# Edits to a minibinder against a Clostridium ATP-cone protein

The target was an ATP-cone domain-containing protein from Clostridium.

Target sequence: MNIIKKDGRIEEFKIEKLSTSLSNAASDLNFTLNKSYINIIAKDVEETLKSIRKDNGKTSSYEVIGVVIDTLKNEKFSDVLRAYVKYRK

Starting binder sequence: QREVEEPMPPELARHMRIMLRPLYNYLKEEAPGPPIYEVEMELADVSGDEEPEKATITLQVDPEGDVKRAIVRWANGVVNILEMPPPGQEPDQ

The two are predicted to dock like this:
Amino acid sequence: MNIIKKDGRIEEFKIEKLSTSLSNAASDLNFTLNKSYINIIAKDVEETLKSIRKDNGKTSSYEVIGVVIDTLKNEKFSDVLRAYVKYRK
Amino acid sequence: QREVEEPMPPELARHMRIMLRPLYNYLKEEAPGPPIYEVEMELADVSGDEEPEKATITLQVDPEGDVKRAIVRWANGVVNILEMPPPGQEPDQ
């Protein structure tokens, strides 16, 4: 699985980087997720991305964000999801 | 938008539309009914390699309850306008 960066570079998708990003988002809310839950979320996001992109195996940051939103919703992490989506109205 | 409208590159527009579907599904569950949703997001690579870019996203909902248009306003003053497909017609991946 590869990810297209905004500058056009292609990098290998690394689940460890996704896990770090999720942990950082949780920390910003004064809300600490268990490391086991972080790993489950990150794995589910990776598996979802592979299912969507099975033909060429490339994704982007926007697609990853969309999958994170769905995963957080489906797994009931509403506070973390609200931090990603700052609805003003 | 009347300020600085620029076309989004087609590949990024396709991926942005893919992101906007789960975003709208979340928003309509949290606050059903309004014809316009406005959201502020930092659009960063969740893999941790890129600096976040702050954007305001406006979703315009038609009377049938489907997103008709998304307006992405970036912090640098650039505005992208994206037409959204009907919910049963996903963008090509």
């Amino acid at each position: 699985m590869n990810i297209i960066k905004k500058d056009g570079r292609i990098e290998e998708f690394k689940i460890e980087k996704l896990s770090t990003s999720l942990s950082n988002a949780a920390s910003d809310l004064n809300f600490t997720l268990n490391k086991s839950y972080i790993n489950i979320i990150a794995k589910d996001v990776e598996e979802t991305l592979k299912s969507i992109r099975k033909d060429n195996g490339k994704t982007s940051s926007y697609e990853v964000i969309g999958v994170v939103i769905d995963t957080l919703k489906n797994e009931k992490f509403s506070d973390v999801l609200r931090a990603y989506v700052k609805y003003r109205k | 938008q009347r300020e600085v409208e620029e076309p989004m590159p087609p590949e990024l527009a396709r991926h942005m539309r893919i992101m906007l579907r789960p975003l709208y599904n979340y928003l309509k569950e949290e606050a059903p009914g309004p014809p316009i949703y406005e959201v502020e997001m930092e659009l960063a690579d969740v893999s941790g390699d890129e600096e976040p870019e702050k954007a305001t996203i406006t979703l315009q909902v038609d009377p049938e309850g489907d997103v008709k248009r998304a307006i992405v306003r970036w912090a640098n003053g650039v505005v992208n306008i994206l037409e959204m497909p009907p919910p049963g017609q996903e963008p090509d991946q």

All structures and outcomes described here came from computation, and none was measured experimentally.

## Val46 to Phe

Val46, in a binder loop, touched target Leu18 and Val64. With Phe in its place, the variant was predicted to bind far better and became the best design so far. The ring kept both contacts and reached target Phe13, Lys17, Ser61 and Ile65, while its backbone hydrogen-bonded to target Lys14 and Ser61. Phe probably filled a largely hydrophobic pocket that Val had only partly occupied.

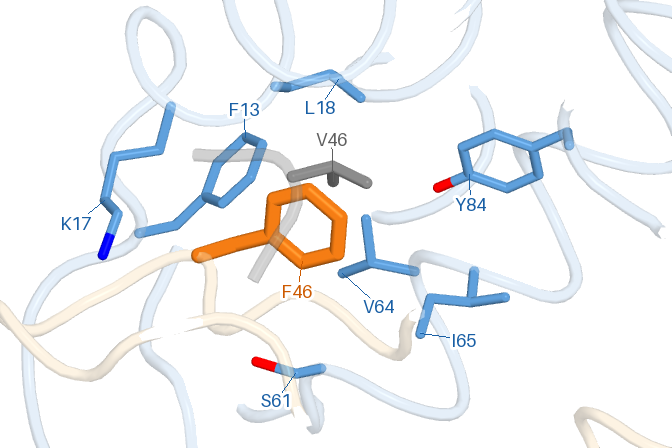
Binder Val46 to Phe, with the old side chain in gray, the new one in orange and target residues, including Phe13, Leu18, Val64 and Ile65, in blue. The close-ups each come from a single predicted structure, whose polar contacts are dashed; the discussion ignores those that don't recur across predictions.

## Glu30 to Phe and Leu43 to Lys

Glu30, in the binder's helix, formed a salt bridge with target Arg82, and Leu43, in its first strand, lay against target Ile65. Predicted affinity was far lower with Phe30 and Lys43, and both were discarded. Phe30 met target Arg82 and Tyr87, and Lys43 met target Ser61, Tyr62 and Ile65. Either the lost salt bridge or a charge placed against hydrophobic surface could have been responsible.

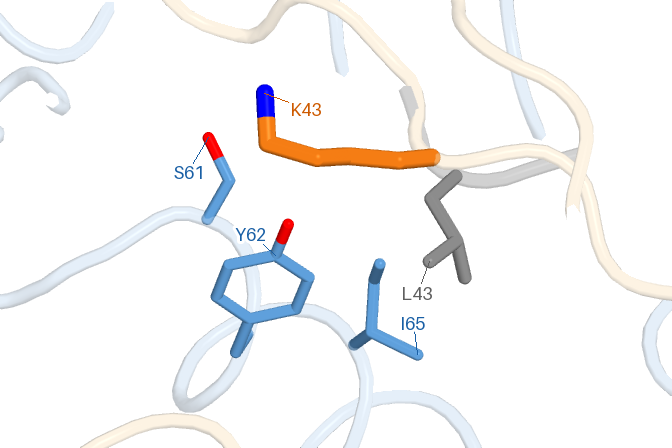
Binder Leu43 to Lys beside target Ser61, Tyr62 and Ile65.

## Leu23 to His and Phe46 to Leu

His replaced binder Leu23, which touched target Ile69 and Val85 from the helix, and Leu replaced Phe46 in the pocket. This variant was predicted to bind far worse than the best design so far and was dropped. Its placement on the target was too uncertain for contacts to be assigned. Both edits plausibly reduced hydrophobic packing, but their effects could not be separated.

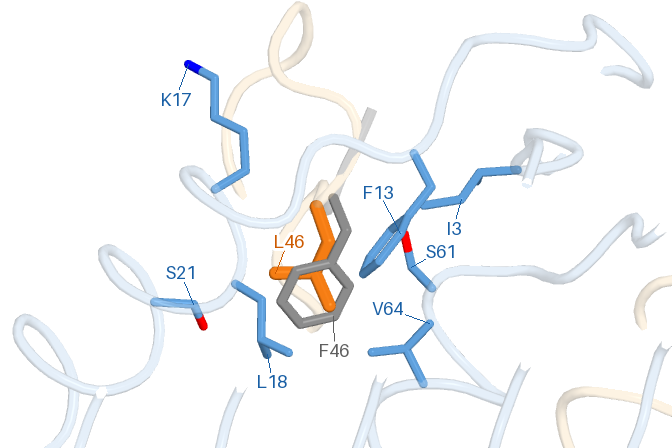
Binder Phe46 to Leu, with target Phe13, Lys17, Leu18 and Val64.

## Ser47 to Ala

Binder loop residue Ser47 touched target Ile3 and Glu11 and hydrogen-bonded to target Lys5 and Glu11. Ala left predicted affinity about the same and was not adopted. It kept the packing, lost the side-chain hydrogen bonds and made a backbone bond to target Lys17. The hydroxyl seemed dispensable, although new polar contacts elsewhere in the loop may have compensated.

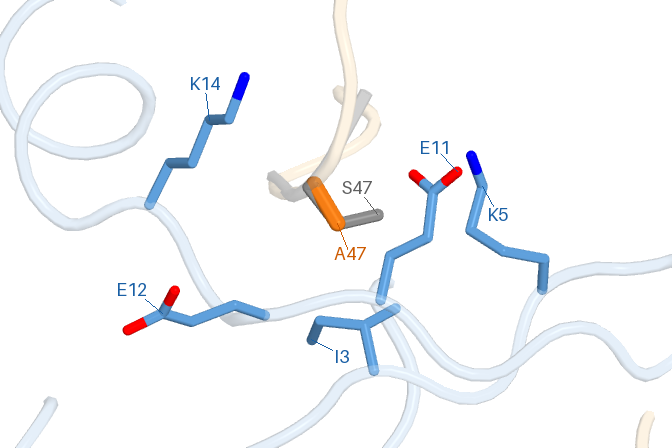
Binder Ser47 to Ala near target Ile3, Lys5 and Glu11.

## Tyr26 to Phe and Ser47 to Asp

Tyr26, on the binder's helix, rested on target Leu81 and Val85. It became Phe, while Ser47, next to target Lys5 and Glu11, became Asp. The pair was predicted to bind worse and was not kept. Phe26 added a contact with target Arg82, and Asp47 formed a salt bridge with target Lys5, but the loop lost backbone hydrogen bonds to target Lys17 and Ser61. An acid beside target Glu11 may have unsettled the loop, though the missing Tyr hydroxyl could also have mattered.

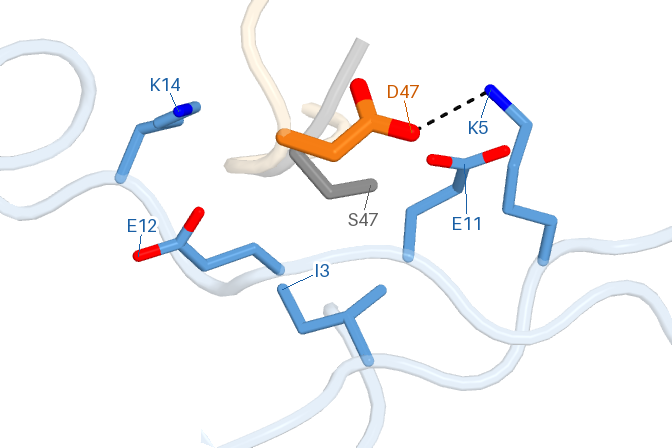
Binder Ser47 to Asp near target Lys5, Glu11 and Glu12.

## Arg14 to Lys and Leu27 to Glu

In the binder's helix, Arg14 sat near the similarly charged target Arg53, and Leu27 touched target Tyr87. Changing them to Lys and Glu gave far lower predicted affinity, so neither edit was retained. Lys14 remained near target Arg53. Glu27 paired with target Lys89, but binder positions 27, 31 and 39 all lost contact with target Tyr87. The salt bridge apparently could not replace the nonpolar packing around that ring.

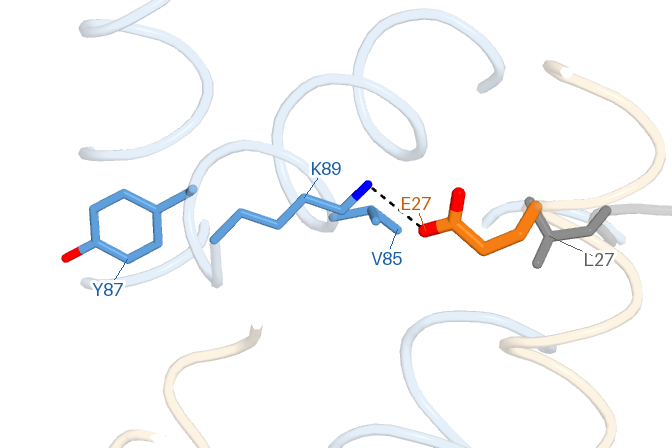
Binder Leu27 to Glu, with target Val85, Tyr87 and Lys89.

## Ile18 to Leu and Leu23 to Phe

Binder helix residues Ile18, against target Glu63, and Leu23, against target Ile69 and Val85, became Leu and Phe. The variant was predicted to bind far worse and was set aside. Leu18 only grazed target Arg53 and Glu63, whereas Phe23 kept the old partners. The salt bridge from binder Glu30 to target Arg82 disappeared, as did some loop hydrogen bonds, suggesting that one or both new shapes shifted the binder.

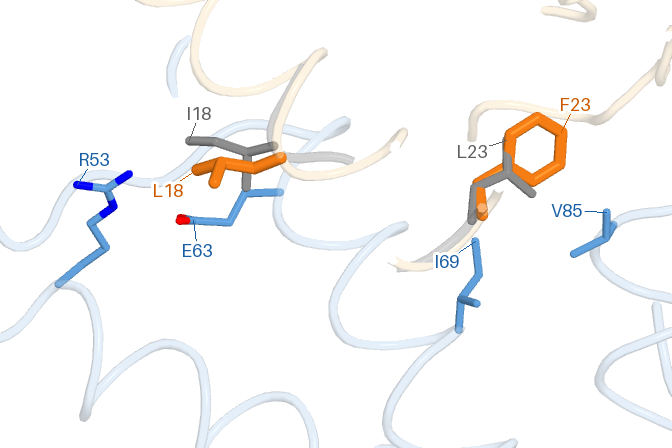
Binder Ile18 to Leu and Leu23 to Phe, with target Arg53, Glu63, Ile69 and Val85.

## Ser47 to Asn

Binder Ser47, the hydrogen-bond partner of target Lys5 and Glu11, was changed to Asn. Predicted affinity was lower, and Ser stayed. Asn47 bonded to target Glu11 and the backbone of target Lys14 but not to Lys5, and binder Asp45 lost its backbone bond to target Lys17. Since Ala had been tolerated, small size probably mattered more here than hydrogen bonding.

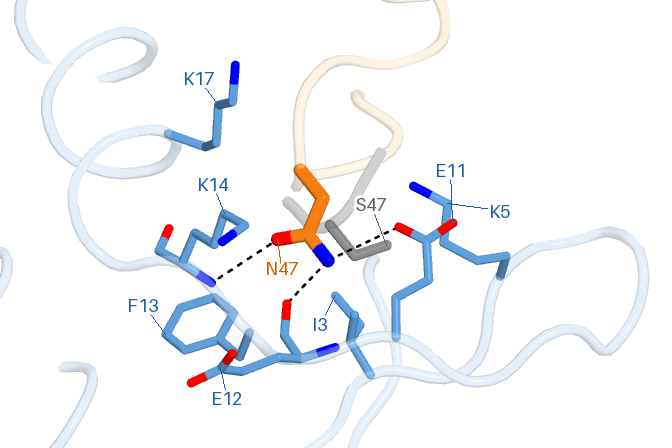
Binder Ser47 to Asn among target Ile3, Glu11, Lys14 and Lys17.

## His15 to Val and Tyr37 to Phe

His15, in the binder's helix, hydrogen-bonded to target Arg53 and Ser60 and touched target Thr59; Tyr37, in the first strand, touched target Tyr87. With Val15 and Phe37 the binder was predicted to bind worse, and the edits were dropped. Phe37 preserved its contact, while Val15 met target Ser60 and Tyr62 without hydrogen bonds. The helix also lost contacts with target Gly66, Ile69 and Asp70, making position 15 the likelier, though unproven, cause.

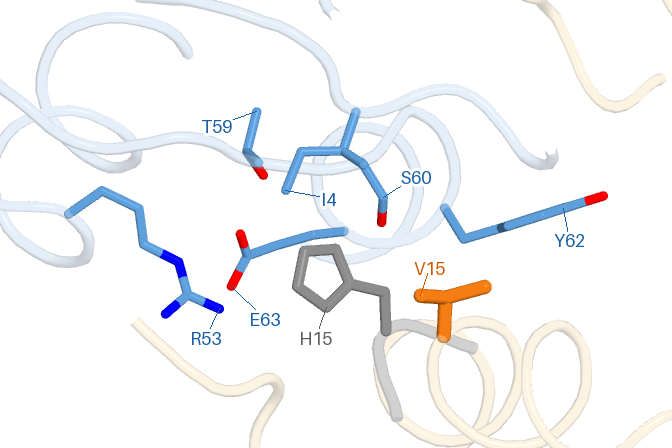
Binder His15 to Val, with target Arg53, Thr59, Ser60 and Tyr62.

## Pro22 to Ala and Glu40 to Asp

Binder helix residue Pro22 touched target Gly66, Ile69 and Asp70. Glu40, in the first strand, shared a backbone hydrogen bond with target Lys86 and lay against target Arg88 in a salt bridge. The variant carrying Ala22 and Asp40 was predicted to bind better and became the best design so far. Ala22 still met target Gly66 and Ile69, Asp40 kept both polar interactions, and binder Thr56 gained a hydrogen bond to target Arg88. Removing proline may have regularized the helix, but neither edit was tested alone.

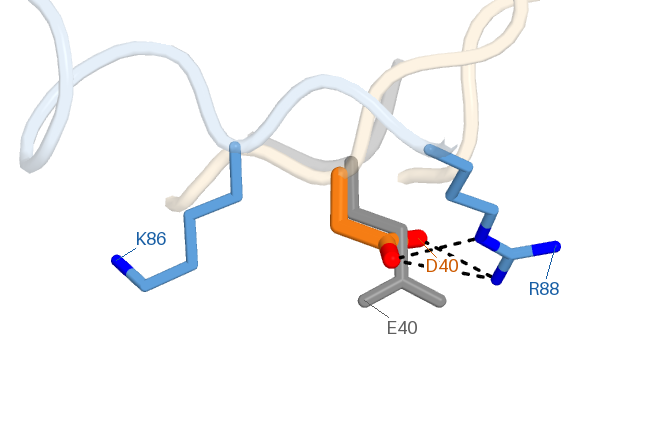
Binder Glu40 to Asp beside target Lys86 and Arg88.

## His15 to Tyr and Trp74 to Tyr

Binder His15 contacted target Arg53, Thr59, Ser60 and Glu63, and Trp74, in the third strand, leaned on target Tyr62. Predicted affinity was higher with Tyr at both positions, making this the best design so far. Tyr15 gave up the hydrogen bonds to target Arg53 and Ser60, but reached target Ile4 and bonded to the backbone of target Lys58, which also gained a salt bridge with binder Glu11. Tyr74 only brushed target Lys6 and Tyr62. The larger ring at 15 offered a plausible explanation, although it was not isolated.

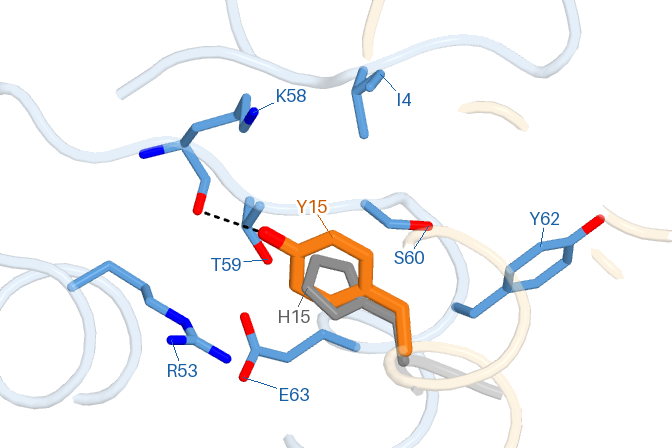
Binder His15 to Tyr, with target Ile4, Lys58, Thr59, Ser60 and Glu63.

## Ala22 to Glu and Tyr26 to Leu

Binder Ala22, facing target Gly66 and Ile69, became Glu, and Tyr26, against target Lys73, Leu81 and Val85, became Leu. This combination was predicted to bind worse and was not carried forward. Leu26 kept those partners and added target Ile69, but Glu22 lay against target Gly66 and Asp70. Repulsion between the acids was a likely cost, possibly alongside loss of the aromatic ring.

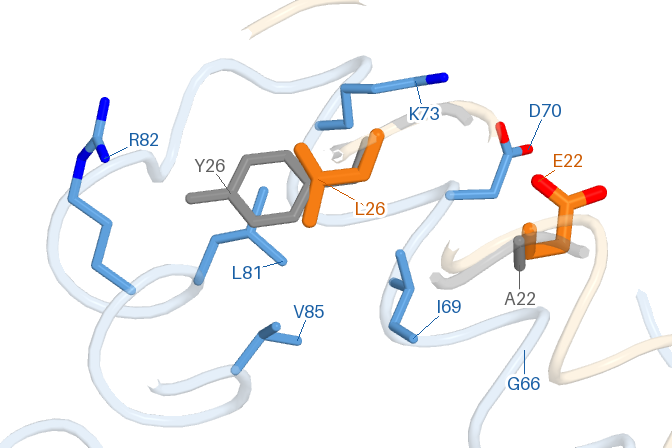
Binder Ala22 to Glu and Tyr26 to Leu, with target Gly66, Ile69, Asp70, Leu81 and Val85.

## Glu11 to Asn and Glu29 to Asp

Binder helix residues Glu11 and Glu29 formed salt bridges with target Lys58 and Lys73, respectively. Substituting Asn and Asp made little difference to predicted affinity, and both glutamates stayed. Asp29 maintained its bridge, whereas Asn11 made only faint contact with target Ile4, suggesting that the bridge to target Lys58 contributed little.

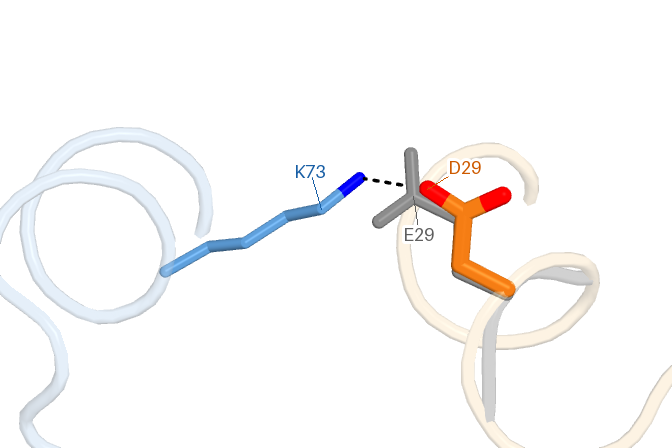
Binder Glu29 to Asp beside target Lys73.

## Glu30 to Tyr and Ala31 to Trp

Binder Glu30 paired with target Arg82, and Ala31, in the following loop, touched target Tyr87. With Tyr30 and Trp31, the variant was predicted to bind about as well as the best design so far and was not adopted. Tyr30 traded the salt bridge for contact with target Lys73. Trp31 found no partner beyond target Tyr87, so its bulk apparently added little.

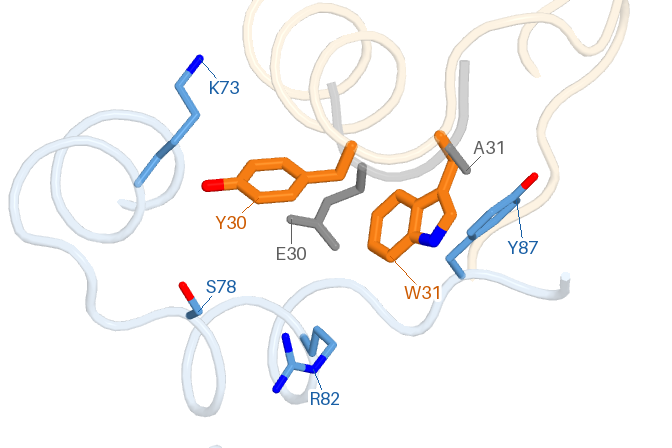
Binder Glu30 to Tyr and Ala31 to Trp, with target Lys73, Arg82 and Tyr87.

## Asn25 to Ile and Glu53 to Tyr

Asn25, in the binder's helix, skimmed target Lys73, and Glu53, in its second strand, formed a salt bridge with target Lys6. Predicted affinity was essentially unchanged with Ile25 and Tyr53, and neither was kept. Each made only marginal contact with the same lysine as before, and binder Glu50 lost its bridges to target Lys5 and Arg9. These charge pairs were probably minor contributors.

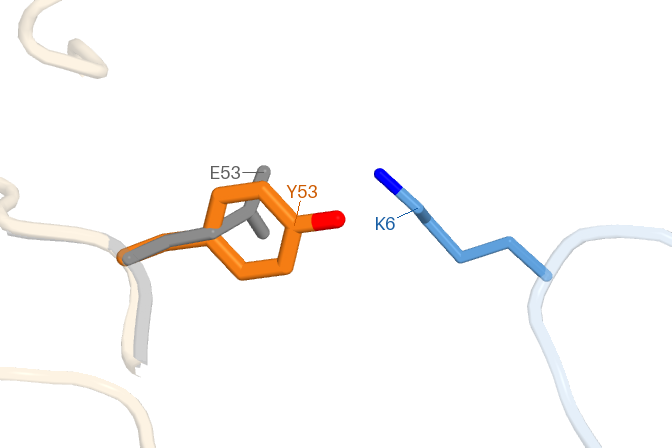
Binder Glu53 to Tyr beside target Lys6.

## Phe46 to Tyr and Ser47 to Phe

Binder Phe46, in the pocket, became Tyr, and Ser47, against target Ile3 and Glu11, became Phe. The variant was predicted to bind worse and was discarded. Tyr46 touched only target Ser21, while Phe47 took over the pocket, meeting target Phe13, Leu18, Val64 and Ile65 among others. Binder Gly48 lost its backbone bond to target Glu11. The pocket may have disfavored a hydroxyl, and seating the neighboring ring may have strained the loop.

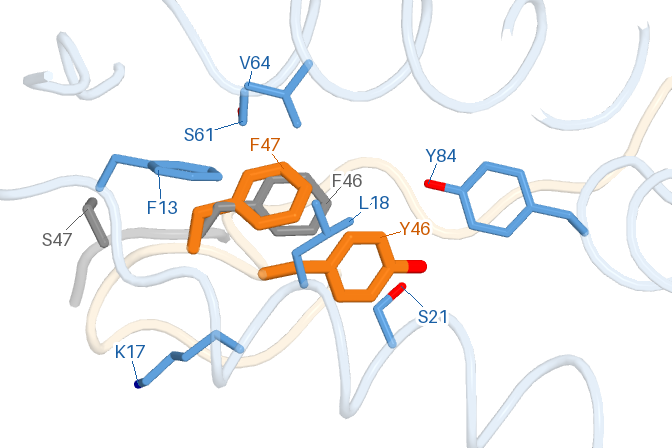
Binder Phe46 to Tyr and Ser47 to Phe, with target Phe13, Leu18, Ser21 and Val64.

## Glu29 to Val and Asp49 to Glu

Binder Glu29 paired with target Lys73, while loop residue Asp49 scarcely reached target Lys17. Val29 and Glu49 together left predicted affinity much as it was and were not retained. Val29 had no stable partner, and Glu49 formed a salt bridge with target Lys14. The lost and gained bridges may have offset each other, or both may have been weak.

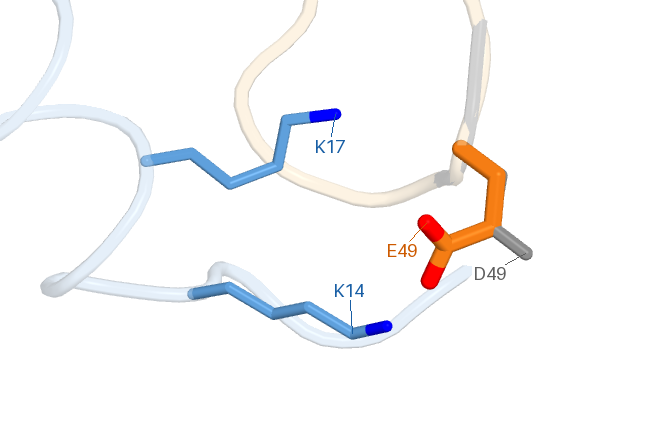
Binder Asp49 to Glu near target Lys14 and Lys17.

## Met19 to Phe

Met19, in the binder's helix, lay across target Tyr62, Ile65 and Gly66. The Phe variant was predicted to bind about equally well, so Met remained. Phe19 kept those contacts and added target Ile69, which binder Ala22 no longer touched. Packing seemed to have been redistributed without net gain.

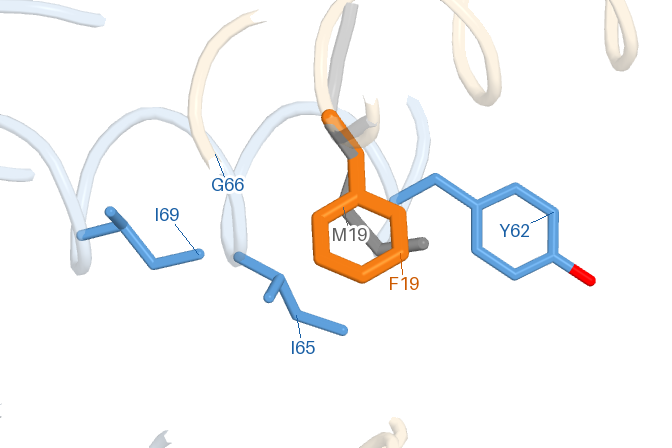
Binder Met19 to Phe, with target Tyr62, Ile65, Gly66 and Ile69.

## The final design and what the predictions favored

The best design overall carried His15 to Tyr, Pro22 to Ala, Glu40 to Asp, Val46 to Phe and Trp74 to Tyr. It was predicted to bind far better than the starting design, with a confidently modelled interface.

Final binder sequence: QREVEEPMPPELARYMRIMLRALYNYLKEEAPGPPIYEVDMELADFSGDEEPEKATITLQVDPEGDVKRAIVRYANGVVNILEMPPPGQEPDQ

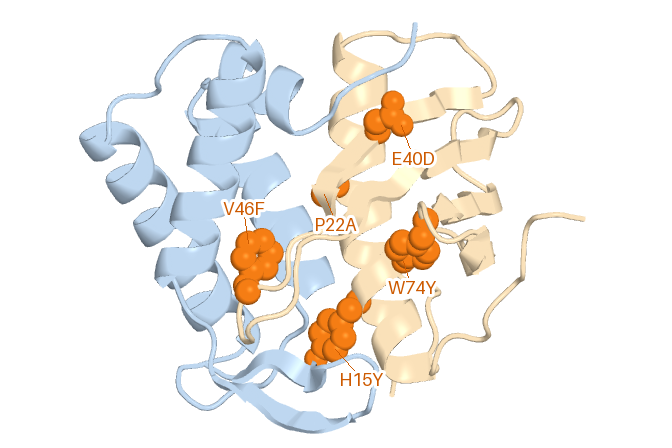
The whole final complex, with the target in pale blue, the binder in pale orange and side chains that differ from the start as orange spheres.

The predictions most clearly favored Phe at binder position 46, in the pocket lined by target Phe13, Leu18, Val64 and Ile65, followed by a small residue, Ser or Ala, at 47. Along the binder's helix, the favored designs had a hydrogen-bonding aromatic at 15, Met or Phe at 19, and Ala at 22 opposite target Gly66. Binder Leu23, Tyr26 and Leu27 covered target Ile69, Leu81, Val85 and Tyr87. The first strand paired with the backbone of target Lys86 and Arg88, with an acid at binder position 40 meeting that arginine.

Variants with lower predicted affinity, most of which carried paired edits, argued against charges at hydrophobic binder positions 27 and 43, an acid at 22 near target Asp70, rings at 23, larger residues at 47 and replacement of Phe46. Salt bridges from binder positions 11, 29 and 53 appeared expendable, suggesting that this target rewarded well-fitted nonpolar packing more than surface charge pairs.